A nanobody against a flavodoxin-like protein from Salinispira pacifica

The binder covers a surface of helices and loops on a flavodoxin-like domain-containing protein from Salinispira pacifica, where a hydrophobic patch is bordered by positively charged side chains. Nothing here is measured: structures and binding effects are all computational predictions.

Target sequence: MRTVRAGRSFRKPEASQEQEMKTIEIVYASKTGTSKDVARRIAENLNSALKPAEIQAESVELSGRNGDSTPWAVIAGGPINGMRLRQDIGNFIDGEQLFAVFSVSYLVKHARKMWQKSITRNVAEHASRAGAETYRVFGGRAESAMPGFARFLFGLPADMPMETLDMSEVDEWSGELAEKLRSRI

Starting nanobody (VHH): EVQLVESGGGLVQPGGSLRLSCAASGRTISDFIFGWFRQAPGKGRELVASIGFDDSDTYYPDSVEGRFTISRDNAKRMVYLQMNSLRAEDTAVYYCAAIPEDFFEEPSFYWGQGTQVTVSS

Co-folded model of the target and the binder:
Amino acid sequence: MRTVRAGRSFRKPEASQEQEMKTIEIVYASKTGTSKDVARRIAENLNSALKPAEIQAESVELSGRNGDSTPWAVIAGGPINGMRLRQDIGNFIDGEQLFAVFSVSYLVKHARKMWQKSITRNVAEHASRAGAETYRVFGGRAESAMPGFARFLFGLPADMPMETLDMSEVDEWSGELAEKLRSRI
Amino acid sequence: EVQLVESGGGLVQPGGSLRLSCAASGRTISDFIFGWFRQAPGKGRELVASIGFDDSDTYYPDSVEGRFTISRDNAKRMVYLQMNSLRAEDTAVYYCAAIPEDFFEEPSFYWGQGTQVTVSS
């Protein structure tokens, strides 16, 4: 009596359905870590606010970004260099369709109004070219005290703090972003 | 690296005009912001005009507003200070200064050697 082993058919495994998850990339350029910290905080805040909607956010450094990614929404930002977004992140923003743009600027809170307006206008122009729904210019950090003649050129007070970034502003803006992103679902 | 050379100073009567020039060499200037400073005898340097990357982004202190005009010509690598309605208190050495776009990453500041302006009757 032969045991029938040929009667075992291998069922093909059911094809697993990959769960499609909406992803948000917060793309940043940073040298001293300020834009990185802001991008990470935005990602954390969006993850918390959008968890029930199965949307996941991550911060991504521009230089290491996977060019083949297809995120549901892109937010991008970086430091102001002089009066303009640093060229690498500015070029990325200009070549993309973005949901939002941010920047960090040590000067924007305390420089003469003409410089504040120049910075804000530059960021607004980049955001407009990218089709962004919103933008924000945050404070920043200095690594050393501003030299005296440069301080006079920008109109900075002598007792200016080394950090003008306020993370509560980042948290507020993240809340606004979350509301706008929910409305896009 | 950029070098700055001022010219156009001299002796002028009160109410007169002078145009100072700042010639830049070494590289293009489109990514620099500029200022004019002056230093009277026994005093510190003071800013009298600044210009950003956009020609419309200018600043003047109250002491010279309406009398002085800063401008730039990037193609000629020139920055100018038109000084009108000159007064005795405008007597000073005038300096051109430049700050490159990346000064927060690599702080550097460039100064000219200065040009004397003397306003006397």

Numbering is sequential along each chain and follows no antibody scheme. At the start, binder residues I33 in CDR1, I99 and F109 in CDR3, and R45, L47 and W111 in the framework cover target W115, F149, A150, L153 and F154. In CDR2, D54 and D57 pair with target R121, while Y59 rests on target R112 and M114.

Once D31E, E105D and S108R are introduced, the predicted interaction strengthens over that of the starting design. In CDR3, E105 only rests against target K31, whereas the shorter D105 forms a salt bridge with it and a hydrogen bond to target N81. Neither E31 in CDR1 nor R108 in CDR3 holds a lasting contact, so D105 is the likeliest contributor, though it is not tested alone. All three substitutions carry forward.

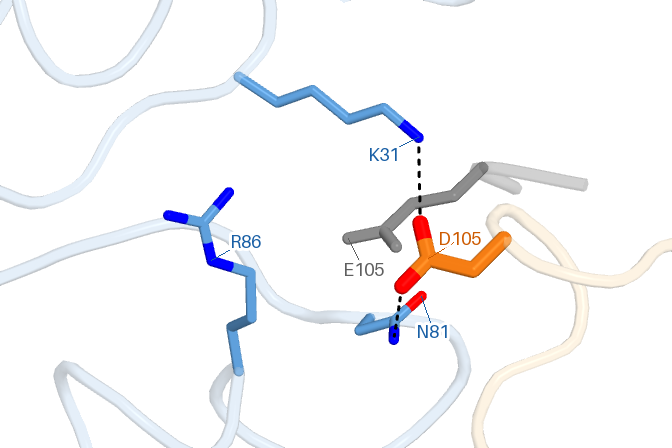
E105D with target K31, N81 and R86, showing the old side chain in gray, the new one in orange and target residues in blue. Throughout, dashed lines are the polar contacts of just the one model drawn; the text goes by what most predictions agree on, which may be fewer bonds.

What E101A and F104G do, basically, is boost predicted binding by a large margin. A101 gives up a salt bridge to target R84 but keeps the backbone hydrogen bond to target M83. G104 loses the ring that lay on target G82, L107 and M146, and the neighboring binder residue F103 moves in, meeting L107 and bonding to the G82 backbone. Smaller side chains may let CDR3 settle more closely. This mutant becomes the best design so far.

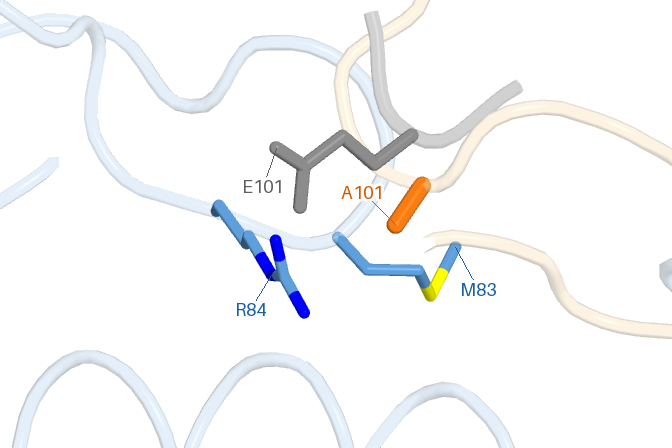
E101A with target M83 and R84.

When D57N, A101G and F109E are applied, binding is expected to weaken sharply. The mutant cannot be placed reliably, so only the old contacts offer clues. N57 lacks the charge that pairs with target R121, G101 may loosen CDR3, and E109 puts an acid where a ring covers target F149, A150 and L153. None is kept.

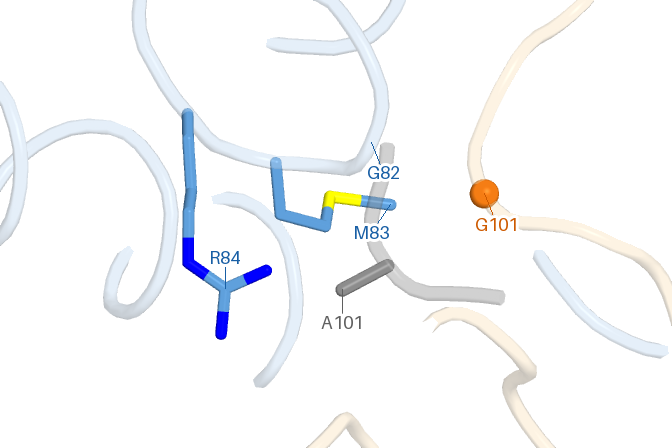
A101G with target G82, M83 and R84.

Judged against the best design so far, I51P and D57Y confer greatly diminished predicted binding, with no dependable model of the complex. Binder I51 only grazes target M114 and W115, so proline may act by distorting the CDR2 backbone. Tyrosine at 57 cannot preserve the salt bridge to target R121. Both are dropped.

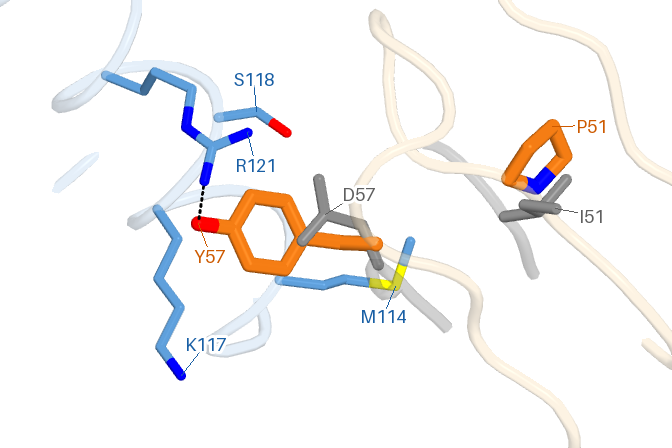
D57Y and I51P with target M114, K117, S118 and R121.

Once I51M, G52F and A101F are introduced, the modelled interaction weakens greatly, and the mutant is set aside without a credible bound structure. Binder I51 and G52 skim target M114 and W115, while A101 lies backbone to backbone with target M83. Large rings probably have no room where glycine and alanine sit.

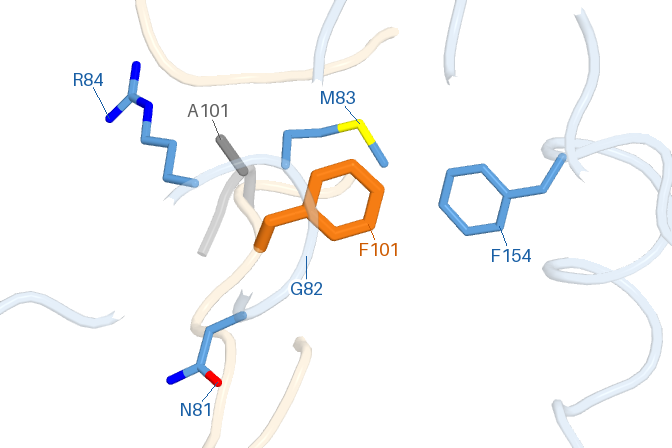
A101F, overlaid on the earlier design's pose, with target N81, G82, M83, R84 and F154.

The effect of F53M and I99F is to reduce predicted binding steeply. F99 reaches target A150 and F154 as well as L153, but M53 in CDR2 loses target M83. The hydrogen bonds from binder Y59 to target R112 and from binder F103 to target G82 also disappear. The added bulk may gain local packing at the expense of the wider fit, and the pair is rejected.

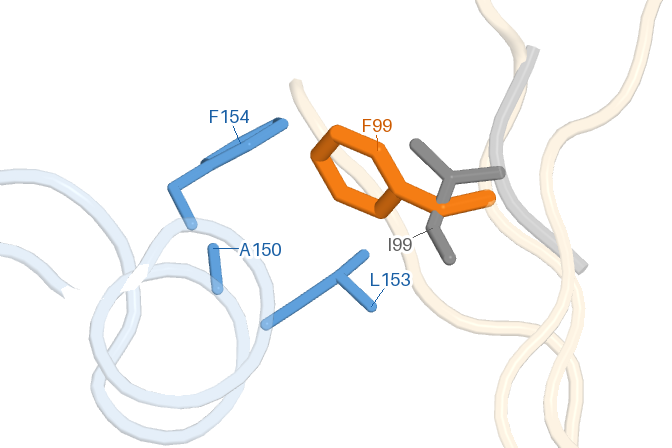
I99F with target A150, L153 and F154.

When E31D, F53L and D105E are applied, binding is predicted to strengthen. Positions 31 and 105 return to their starting residues, and D31 now forms a salt bridge with target R84. L53 only brushes that arginine, where F53 leaned on both it and target M83, and binder A101 now packs against M83. Removing the ring may free R84 to pair with D31. E105, like D105 before it, sits near the similarly charged target E143. All three substitutions are kept.

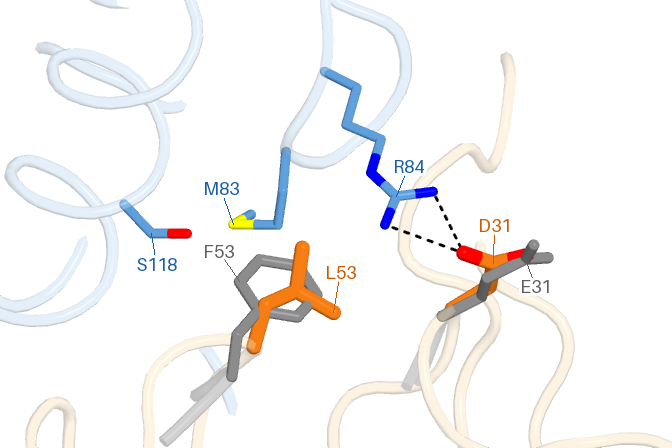
F53L and E31D with target M83, R84 and S118.

Against this new best design, G52Q and T58A confer far poorer computed binding and leave the binder's placement uncertain. Both original CDR2 residues touch target M114 only lightly, so lost contacts explain little. As with G52F, a side chain at 52 may crowd the interface or strain the loop. Neither is retained.

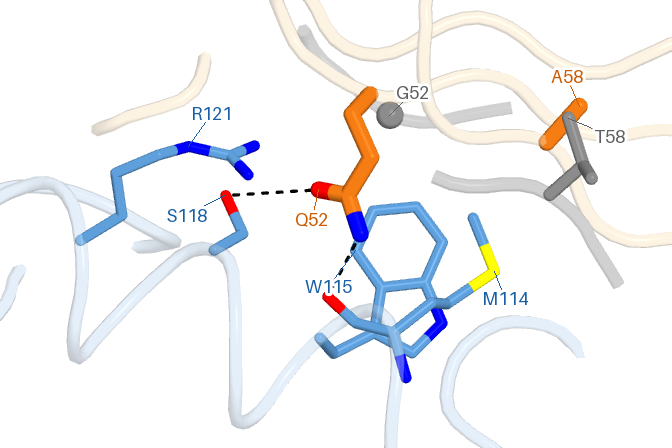
G52Q and T58A with target M114, W115, S118 and R121.

Once S30D and D31F enter CDR1, the predicted interaction weakens. F31 lies against target R84 but cannot make the salt bridge, and D30 finds no stable partner. An acid one position earlier apparently cannot stand in for D31, so the best design so far is unchanged.

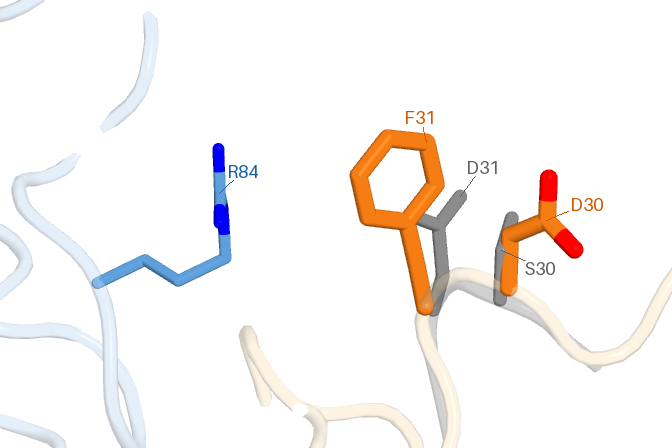
D31F and S30D with target R84.

What I51V, D57Y and F103Y do is cut predicted binding severely, leaving no trustworthy complex. Valine trims a marginal contact, while Y57 again removes a charge facing target R121. Y103 adds a hydroxyl to a ring lodged against target L107 and F154, where a polar group may be costly to bury. The mutant is discarded.

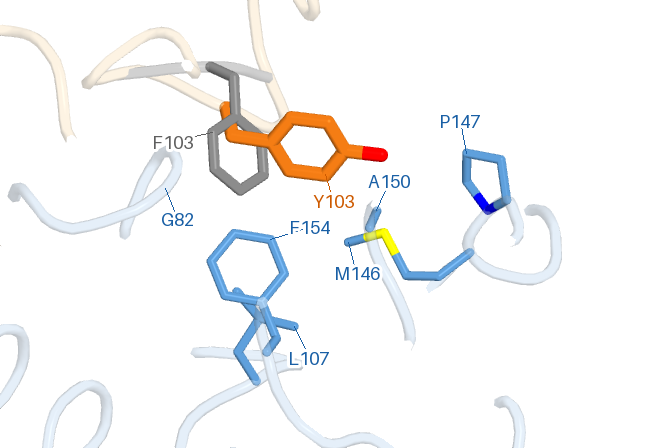
F103Y, overlaid on the earlier design's pose, with target G82, L107, M146, P147, A150 and F154.

With D54W, A101T and F103T applied, binding is expected to weaken greatly, and no reliable arrangement emerges. W54 removes the other acid paired with target R121, T101 adds a branch beside target M83, and T103 is probably too small to span target L107 and F154. Any of these could matter, and none carries forward.

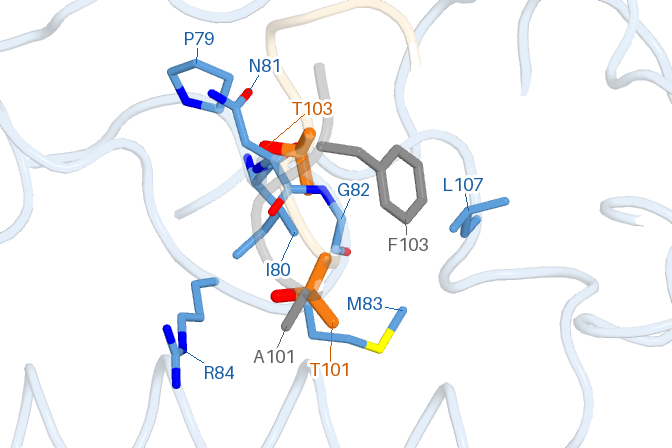
A101T and F103T, overlaid on the earlier design's pose, with target P79, I80, N81, G82, M83, R84 and L107.

Compared with the best design so far, S50Y, Y59F and D102E confer much weaker predicted binding, without a convincing bound model. F59 lacks the hydroxyl suited to bonding with target R112, and Y50 may crowd target M114, W115 and L153, which serine just reaches. D102 makes little contact to begin with. All three are dropped.

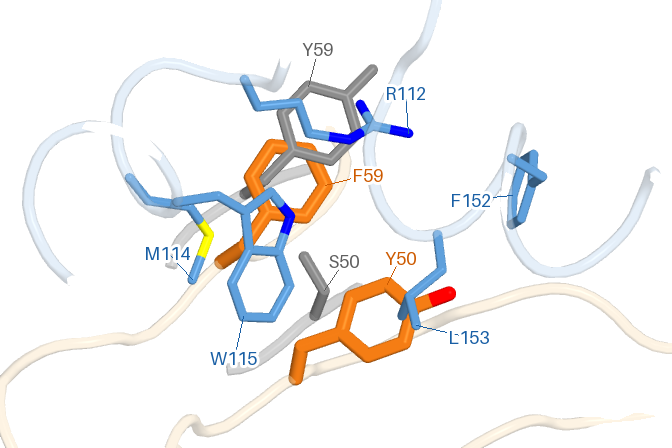
Y59F and S50Y with target R112, M114, W115, F152 and L153.

Once Y59F and P107Q are introduced, the computed interaction weakens sharply. F59 stays against target R112 but loses both the hydrogen bond and the contact with target M114. In CDR3, Q107 keeps target M146 and trades A150 for P147, while binder I99 comes off target L153. Both the tyrosine hydroxyl and the proline's stiffness may help seat the binder, and the original residues stay.

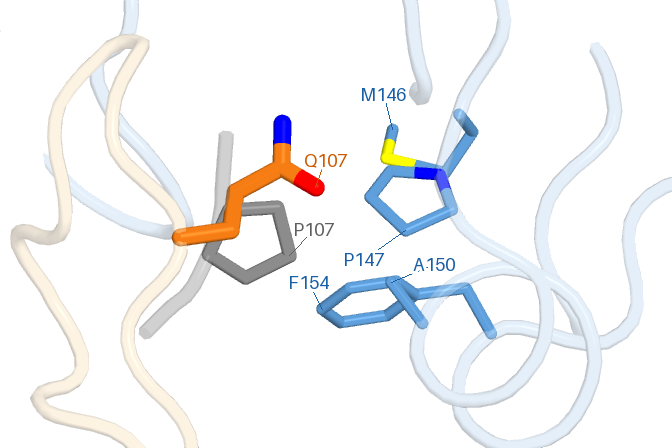
P107Q with target M146, P147, A150 and F154.

The effect of I33P, L53W and F103G is a large fall in predicted binding, with the complex left ill defined. Binder I33 covers target W115 and F154, and F103 also meets F154, so this mutant probably strips packing from the hydrophobic patch. W53 adds bulk near target R84. None is adopted.

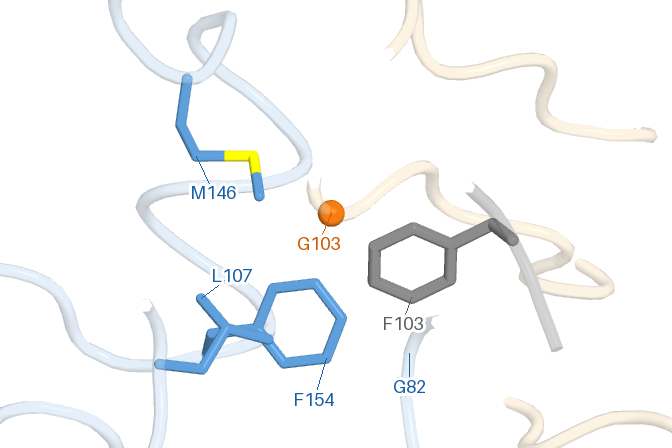
F103G, overlaid on the earlier design's pose, with target G82, L107, M146 and F154.

When D57P, Y59P and F103Y are applied, binding is predicted to weaken drastically, and the mutant, which cannot be positioned with confidence, is dropped. The prolines remove the side chains holding target R121, R112 and M114 and may deform the CDR2 strand. F103Y again accompanies the loss of D57, so its own effect remains unknown.

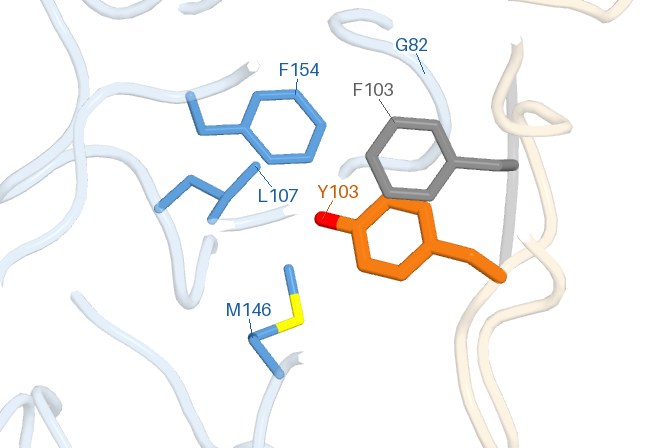
F103Y with target G82, L107, M146 and F154.

Judged against the best design so far, G35I, S50W and F109P confer greatly reduced modelled binding. I35 in CDR1 gains packing on target L153, and W50 in CDR2 on target M83 and W115. However, P109 retains only target F149, and the salt bridges from binder D31 and D54 to target R84 and R121 break. Filling these small positions seems to shift the binder away from its charged partners. The substitutions are not kept.

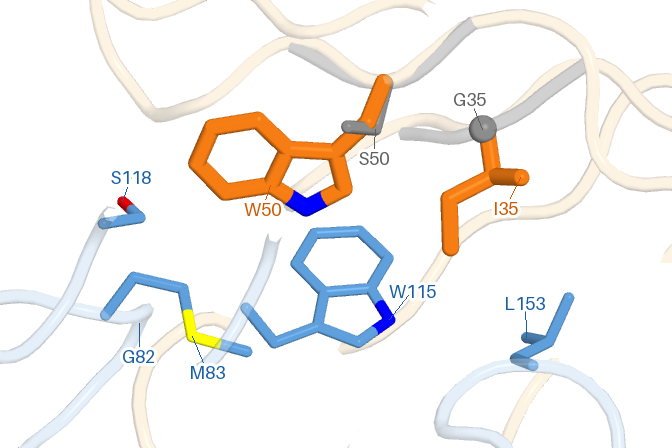
S50W and G35I, with the old binder overlaid on the new pose, beside target G82, M83, W115, S118 and L153.

Once D54P, I99F and E105R are introduced, the predicted interaction weakens greatly. R105 removes the like-charge approach to target E143 but gains no steady partner, and P54 loses the salt bridge to target R121. F99 spreads over target M146, P147, L153 and F154. As in the earlier I99F mutant, binder F103 loses its backbone bond to target G82, suggesting that a ring at 99 displaces CDR3. The mutant is rejected.

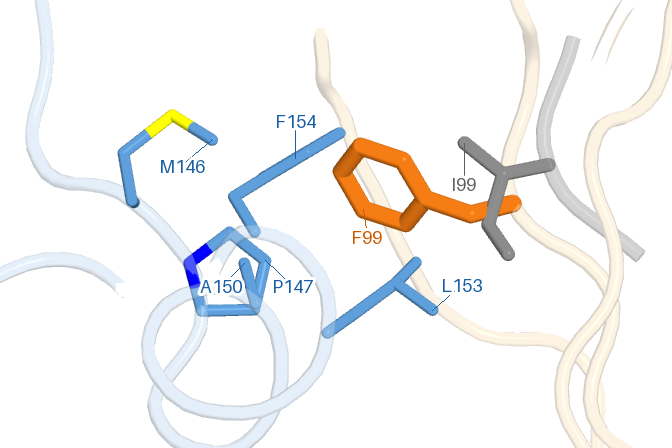
I99F with target M146, P147, A150, L153 and F154.

What S30I, I33V and Y59D do is lower predicted binding steeply, with no dependable structure to inspect. S30 is peripheral, but the shorter V33 may cover target W115 and F154 less well. D59, although opposite in charge to target R112, lacks the ring that lies along R112 and M114. None is kept.

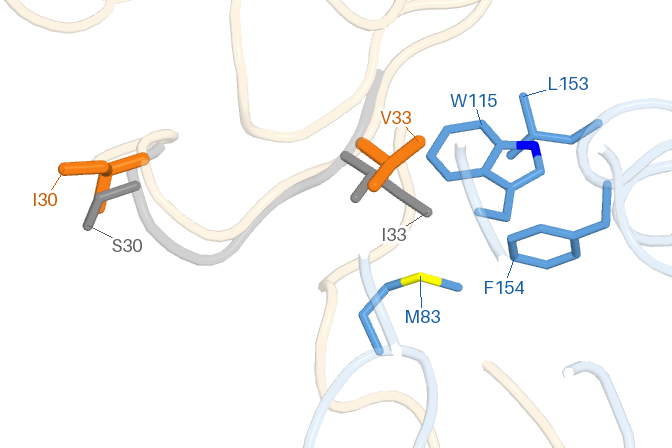
I33V and S30I with target M83, W115, L153 and F154.

The best design overall is the seventh mutant, which differs from the start by F53L, E101A, F104G and S108R. It is predicted to bind far better than the start, and its interface is modelled with confidence.

Final sequence: EVQLVESGGGLVQPGGSLRLSCAASGRTISDFIFGWFRQAPGKGRELVASIGLDDSDTYYPDSVEGRFTISRDNAKRMVYLQMNSLRAEDTAVYYCAAIPADFGEEPRFYWGQGTQVTVSS

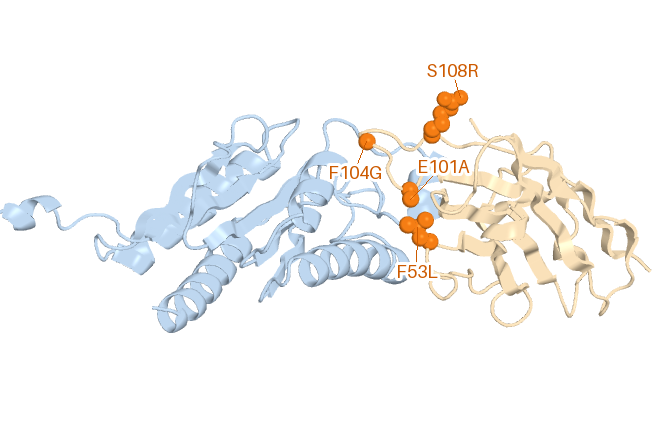
The whole final complex, with the target in pale blue, the binder in pale orange and side chains that differ from the start as orange spheres.

The predictions favor a binder that covers the hydrophobic patch without overfilling it. Binder I33, L47 and I99 supply aliphatic side chains for target W115, L153 and F154. Binder F37, F109 and W111 bring rings to target F149, and P107 meets target M146 and A150. In CDR3, small residues at 101 and 104 accompany backbone bonds to target G82 and M83, with binder F103 seated against target L107 and F154.

Around that patch, the predictions favor a partner for each target arginine: binder D31 for R84, D54 and D57 for R121, and Y59, with both ring and hydroxyl, for R112. They disfavor mutants that remove these partners, add bulk at binder positions 35, 50, 52, 99 or 101, or put proline into CDR2. Extra packing does not pay when salt bridges or hydrogen bonds are lost with it. Because every mutant combines substitutions, these preferences for single positions remain inferences.